# Exploring a minibinder for a Paraprevotella DNA alkylation repair enzyme

The target is a DNA alkylation repair enzyme from Paraprevotella.

Target sequence: MVGQASSASEWQDMLSGRLPMREVRACGKCLAYDGMFRDTLYRIMADGDSRMAENAAWIFTYADTDLLPSLPPHYVDTWMERAMDTRSETLRRLLLTLISRSVLPHPFRTDFLDYCLIGMSSSRYPYSVRALCMKLAYKLCLPHPELLDELKSNLEIMEPDLLPPSLRSVRCRVMVGIVSQKRG

Starting binder sequence: MSEEERRRQARLARFEDAFLEARALAARRAEAVDRAGGSNRLERARRFSQIQIDGLDEQIALVRELMRQ

All structures and binding effects described here are computed predictions, not laboratory measurements.

## 1. R41E

Which binds the target more tightly, the R41E candidate or the starting binder?

Result: The starting binder is predicted to, so it remains the running best. The change turns a positive side chain on binder helix 2 negative. Neither design has a reliable position on the target, so contacts cannot explain the loss.

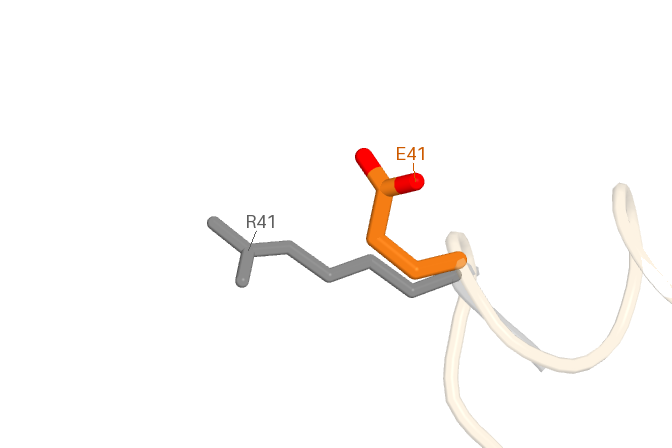
R41E, with the old side chain gray and the new one orange; target residues, blue in close-ups, are too distant to appear. In every panel, a dashed line is a polar contact in that particular model; the text goes by what most predictions agree on, which may be fewer bonds.

## 2. F48N

Would the binder lose grip with F48N?

Result: Yes, its grip is predicted to loosen. An aromatic ring on binder helix 2 gives way to a small polar amide. The lost hydrophobic surface may matter, but neither model is certain enough to show where.

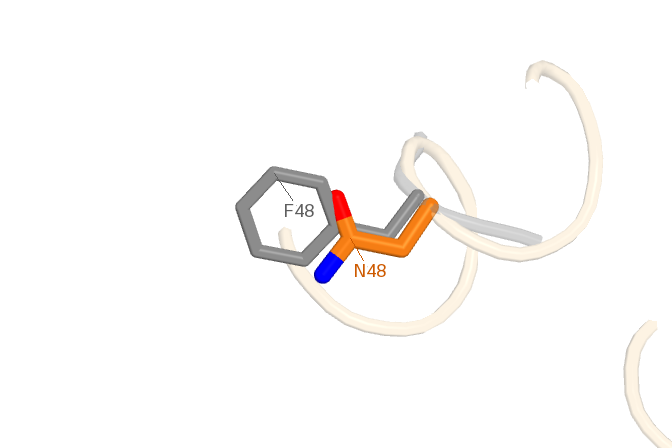
F48N, with no target residue close enough to draw.

## 3. A18V and R44K

Is it worth making A18V and R44K together?

Result: Probably not; binding is predicted to fall. Valine adds branching on binder helix 1, while lysine keeps the positive charge on helix 2. Without trustworthy contacts or separate candidates, neither change can be blamed.

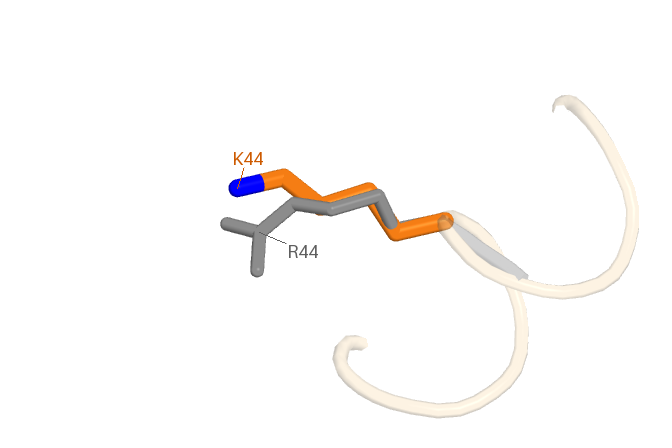
R44K, with no target residue in range.

## 4. L25S and F48N

True or false: the candidate with L25S and F48N would outperform the running best.

Result: False, it is expected to bind more weakly. Each binder helix trades a hydrophobic side chain for a smaller polar one. F48N is already unfavorable alone, and the uncertain placement leaves the role of L25S open.

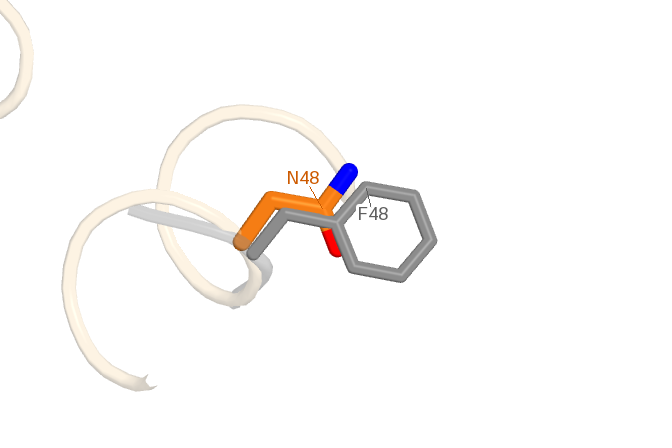
F48N in the paired candidate, with no target residue nearby.

## 5. R29P and A45N

Compare the candidate carrying R29P and A45N with the running best: which binds more tightly?

Result: The running best does, by prediction. Proline may distort binder helix 1, and asparagine favors a helix less than alanine does in helix 2. These are inferences from general chemistry, since neither design docks convincingly.

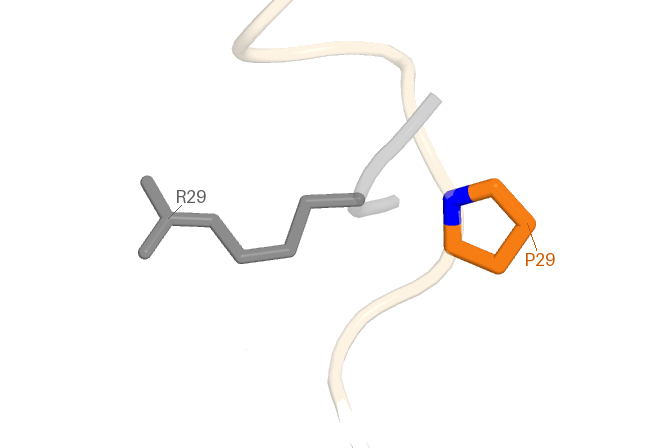
R29P, with no target residue near enough to show.

## 6. A18V and Q52L

If A18V and Q52L were made, would the binder lose grip?

Result: Yes, a looser grip is expected. Valine enlarges a small side chain on binder helix 1, and leucine removes a hydrogen-bonding amide from helix 2. The modelled contacts are too doubtful to say which matters.

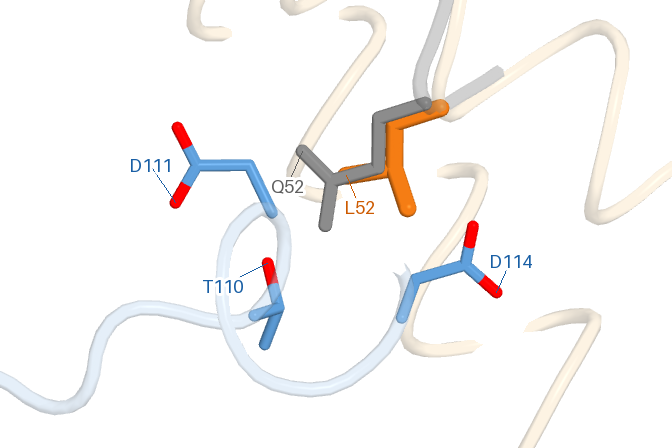
Q52L, with target T110, D111 and D114.

## 7. I51R

How about I51R for the binder: is it worth it?

Result: Probably not; weaker binding is predicted. A branched hydrophobic residue on binder helix 2 becomes long and positively charged. How the binder sits remains unresolved, and so does the cause.

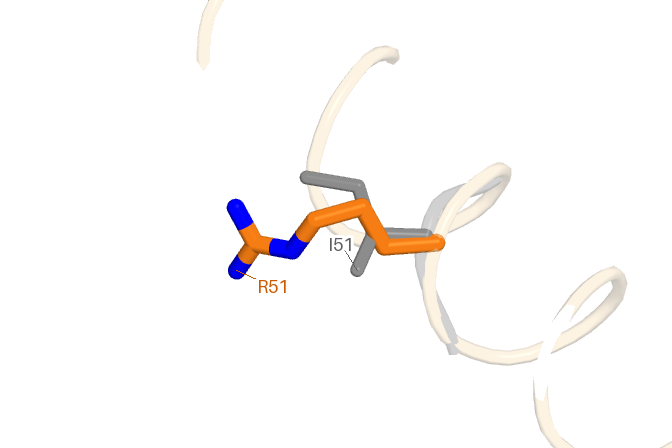
I51R, with no neighboring target residue to draw.

## 8. A18Y and Q52H

True or false: A18Y with Q52H would beat the running best at binding.

Result: False, the pair is predicted to underperform. It puts a bulky phenol on binder helix 1 and an imidazole in place of an amide on helix 2. No dependable contacts account for the decline.

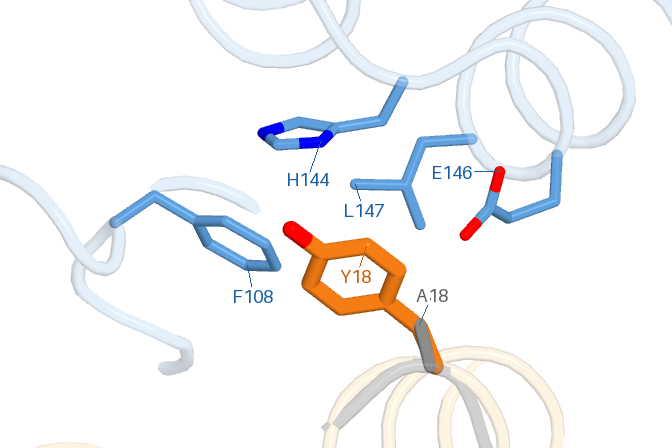
A18Y, with target F108, H144, E146 and L147.

## 9. R44K and L56F

Which holds the target more tightly, the running best or the candidate with R44K and L56F?

Result: The running best has the stronger predicted binding. Both changes sit on binder helix 2 and alter shape while preserving charge or hydrophobic character. Their effects cannot be separated, and the interface is still undefined.

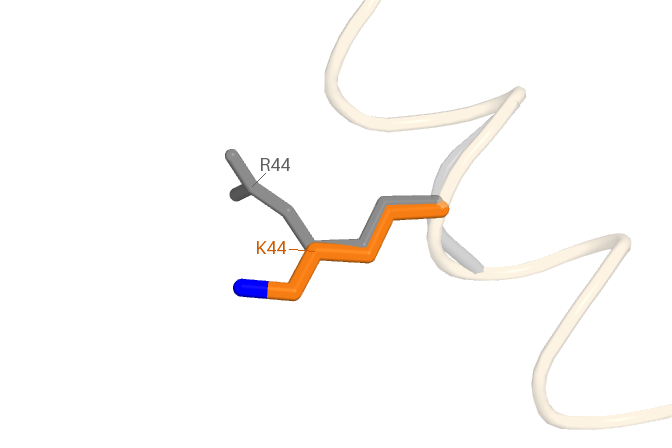
R44K, with the target too far away to draw.

## 10. S49Y

Would S49Y cost the binder some of its grip?

Result: Yes, its computed grip loosens. Tyrosine keeps a hydroxyl at this helix 2 position but carries it on a large ring. Neither model offers a credible arrangement to explain the loss, and the starting binder is still the running best.

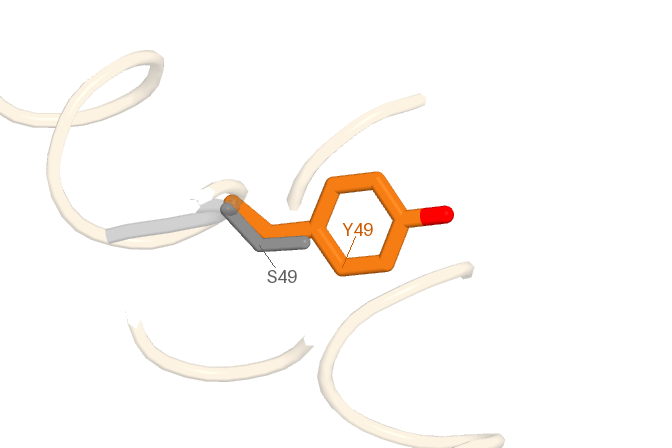
S49Y, with no target residue close by.

## 11. F19L

Is F19L worth making?

Result: Probably, yes. A large gain in binding is predicted. With F19 on helix 1, the binder has no reliable placement; with leucine it acquires one, and L19 rests against target I157.

The smaller, more flexible leucine plausibly fits this hydrophobic side chain better than a rigid ring does, though no clash can be established for F19. F19L is carried forward into the running best.

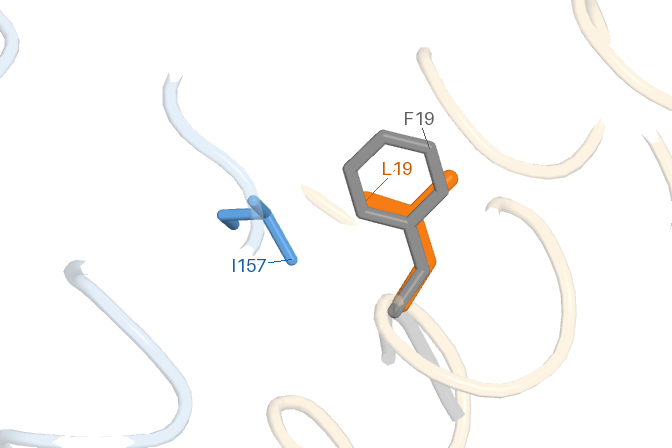
F19L, with target I157.

## 12. F15L and E21R

True or false: adding F15L and E21R would improve on the running best.

Result: True, tighter binding is predicted. On binder helix 1, L15 keeps the contact that F15 makes with target I157. Binder E21 only grazes target S153, whereas R21 hydrogen-bonds to it and forms a salt bridge with target E156. Elsewhere, binder F48 loses its packing against target M84 and D111.

A positive side chain should suit the acidic neighbor better than a negative one, but the gain belongs to the pair, as neither change is tested alone. Both join F19L in the running best.

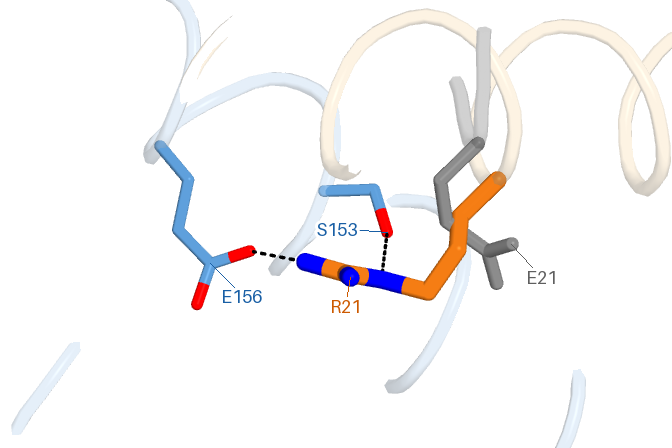
E21R, with target S153 and E156.

## 13. R29L

Set the R29L candidate beside the running best: which binds more tightly?

Result: The running best, by a wide predicted margin. R29 on binder helix 1 hydrogen-bonds to target T110 and forms salt bridges with target D114 and E150. Leucine can do neither, and the candidate can no longer be placed with confidence. The arginine appears to anchor the binder between these two acidic residues.

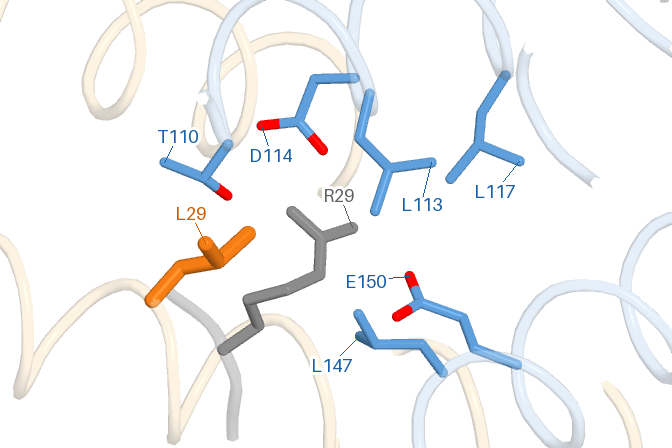
R29L laid onto the earlier design's pose, with target residues including T110, D114 and E150.

## 14. L25S and R28Y

If L25S and R28Y were made, would the binder's hold weaken?

Result: Yes, it is predicted to weaken greatly. On binder helix 1, L25 lies against target E146, D149 and E150, and R28 forms a salt bridge with that same E146. After the changes, S25 hydrogen-bonds to target E150, while Y28 finds no lasting partner.

Binder R11 gains a hydrogen bond to the backbone of target I157, plus packing and a salt bridge with target E159. However, binder L19 loses its packing with target I157, R21 its salt bridge to target E156, and R29 its hydrogen bond to target T110. The new contacts seemingly fail to cover the losses, though neither change can be singled out.

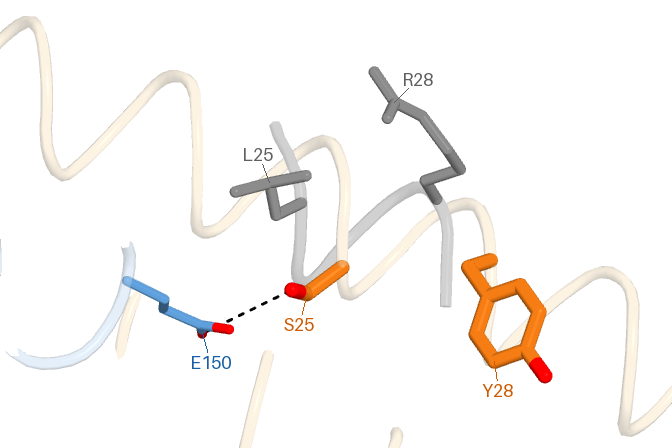
L25S and R28Y, with target E150.

## 15. R29F

Would R29F be a worthwhile change?

Result: Probably not; predicted binding falls sharply. Binder F29 packs against target L117, L147, E150 and L151, and the binder sits differently. Gone are the arginine's hydrogen bond to target T110 and salt bridges to target D114 and E150. Together with R29L, this suggests that hydrophobic packing cannot replace that polar network, even with leucines nearby.

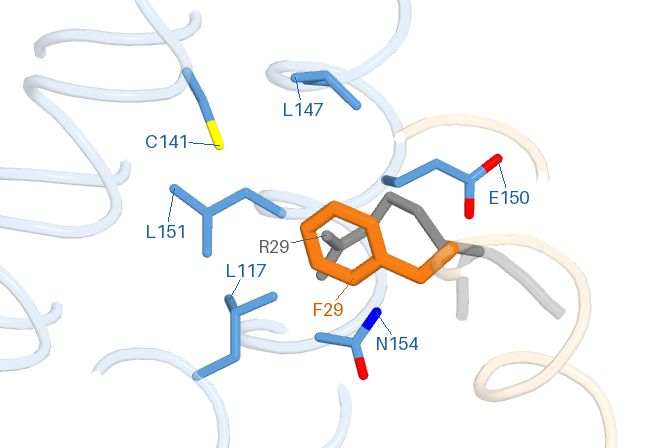
R29F, with target residues including L117, L147, E150 and L151.

## 16. S49L

True or false: the S49L candidate would bind better than the running best.

Result: True, and the predicted gain is large. S49 on binder helix 2 hydrogen-bonds to target D114, while L49 packs against it instead. Binder A45 gains contact with target T110 and binder F48 regains target D111, although binder R44 loses a salt bridge to target D85.

Better packing along helix 2 seems to outweigh the lost polar contacts. Bulk alone may not suffice, since S49Y lowers predicted binding, albeit in the starting binder. S49L is carried forward.

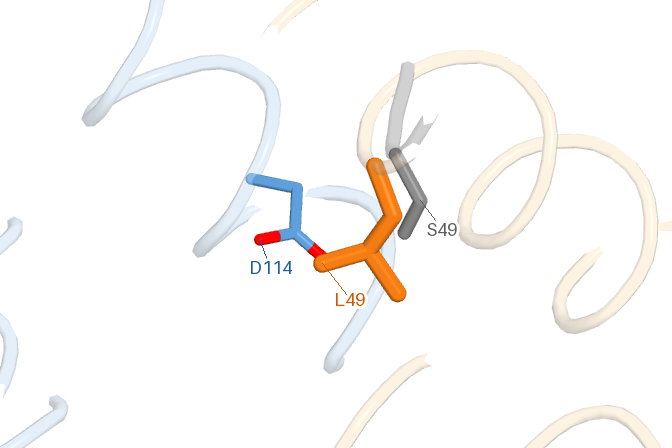
S49L, with target D114.

## 17. L15Y

Between the L15Y candidate and the running best, which is the tighter binder?

Result: The running best is predicted to be far tighter. L15 on binder helix 1 touches target I157; Y15 keeps that contact and also reaches target E159 and L162. Farther along the helix, however, binder L25 loses target E146 and D149, and binder R28 loses its salt bridge to E146. The larger ring may shift the helix, gaining contacts at one end at the expense of the other.

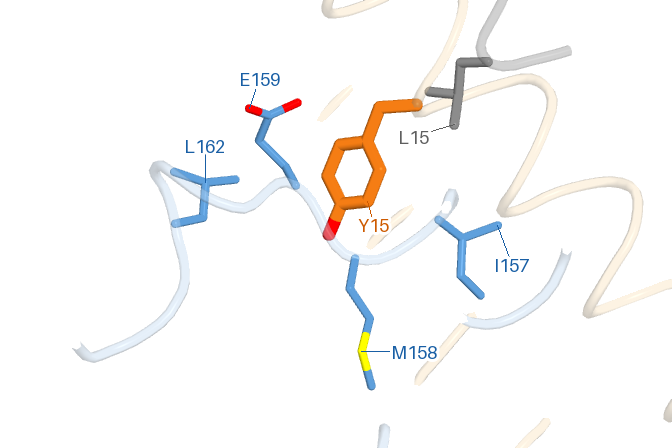
L15Y, with target I157, M158, E159 and L162.

## What does this target want from a binder?

The best design overall is candidate 16, carrying F15L, F19L, E21R and S49L. Its interface is modelled with confidence, and its predicted binding is far stronger than the starting binder's.

Final binder sequence: MSEEERRRQARLARLEDALLRARALAARRAEAVDRAGGSNRLERARRFLQIQIDGLDEQIALVRELMRQ

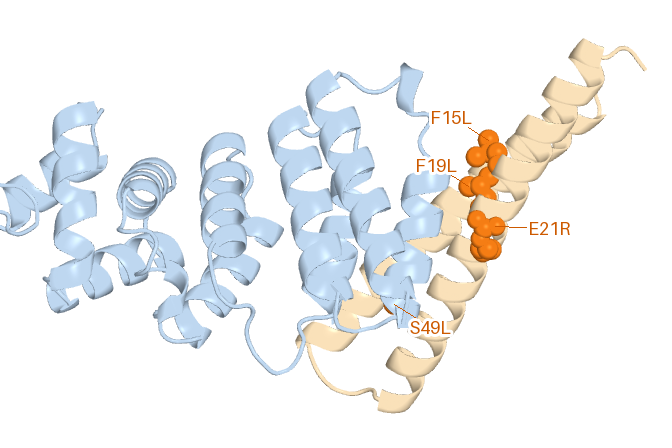
The final complex, with the target pale blue, the binder pale orange and the side chains that differ from the start as orange spheres.

On binder helix 1, the predictions favor leucines at 15 and 19 against target I157, with the clearest evidence at 19. They also favor arginines facing acidic residues: binder R21 with target E156, R28 with target E146, and especially R29 with target D114 and E150. Among these, binder A18, A22 and L25 supply packing.

On binder helix 2, they favor leucine at 49 against target D114. In the final model, binder A45, F48 and I51 add nonpolar contact over a target patch that includes M84, T110, Y115 and I118, and binder Q52 hydrogen-bonds to target D114. Binder R41 forms salt bridges with target D77 and E81, and binder R44 with target E81 and D111, though both lie near the target's positive R109.

The predictions argue most clearly against leucine or phenylalanine at binder position 29, phenylalanine at 19, tyrosine at 15, and L25S combined with R28Y. R41E, F48N, S49Y and I51R are also disfavored, though tested only in the uncertainly placed starting binder. Overall, the predictions favor medium-sized hydrophobic side chains that add packing while preserving the salt bridges of helix 1.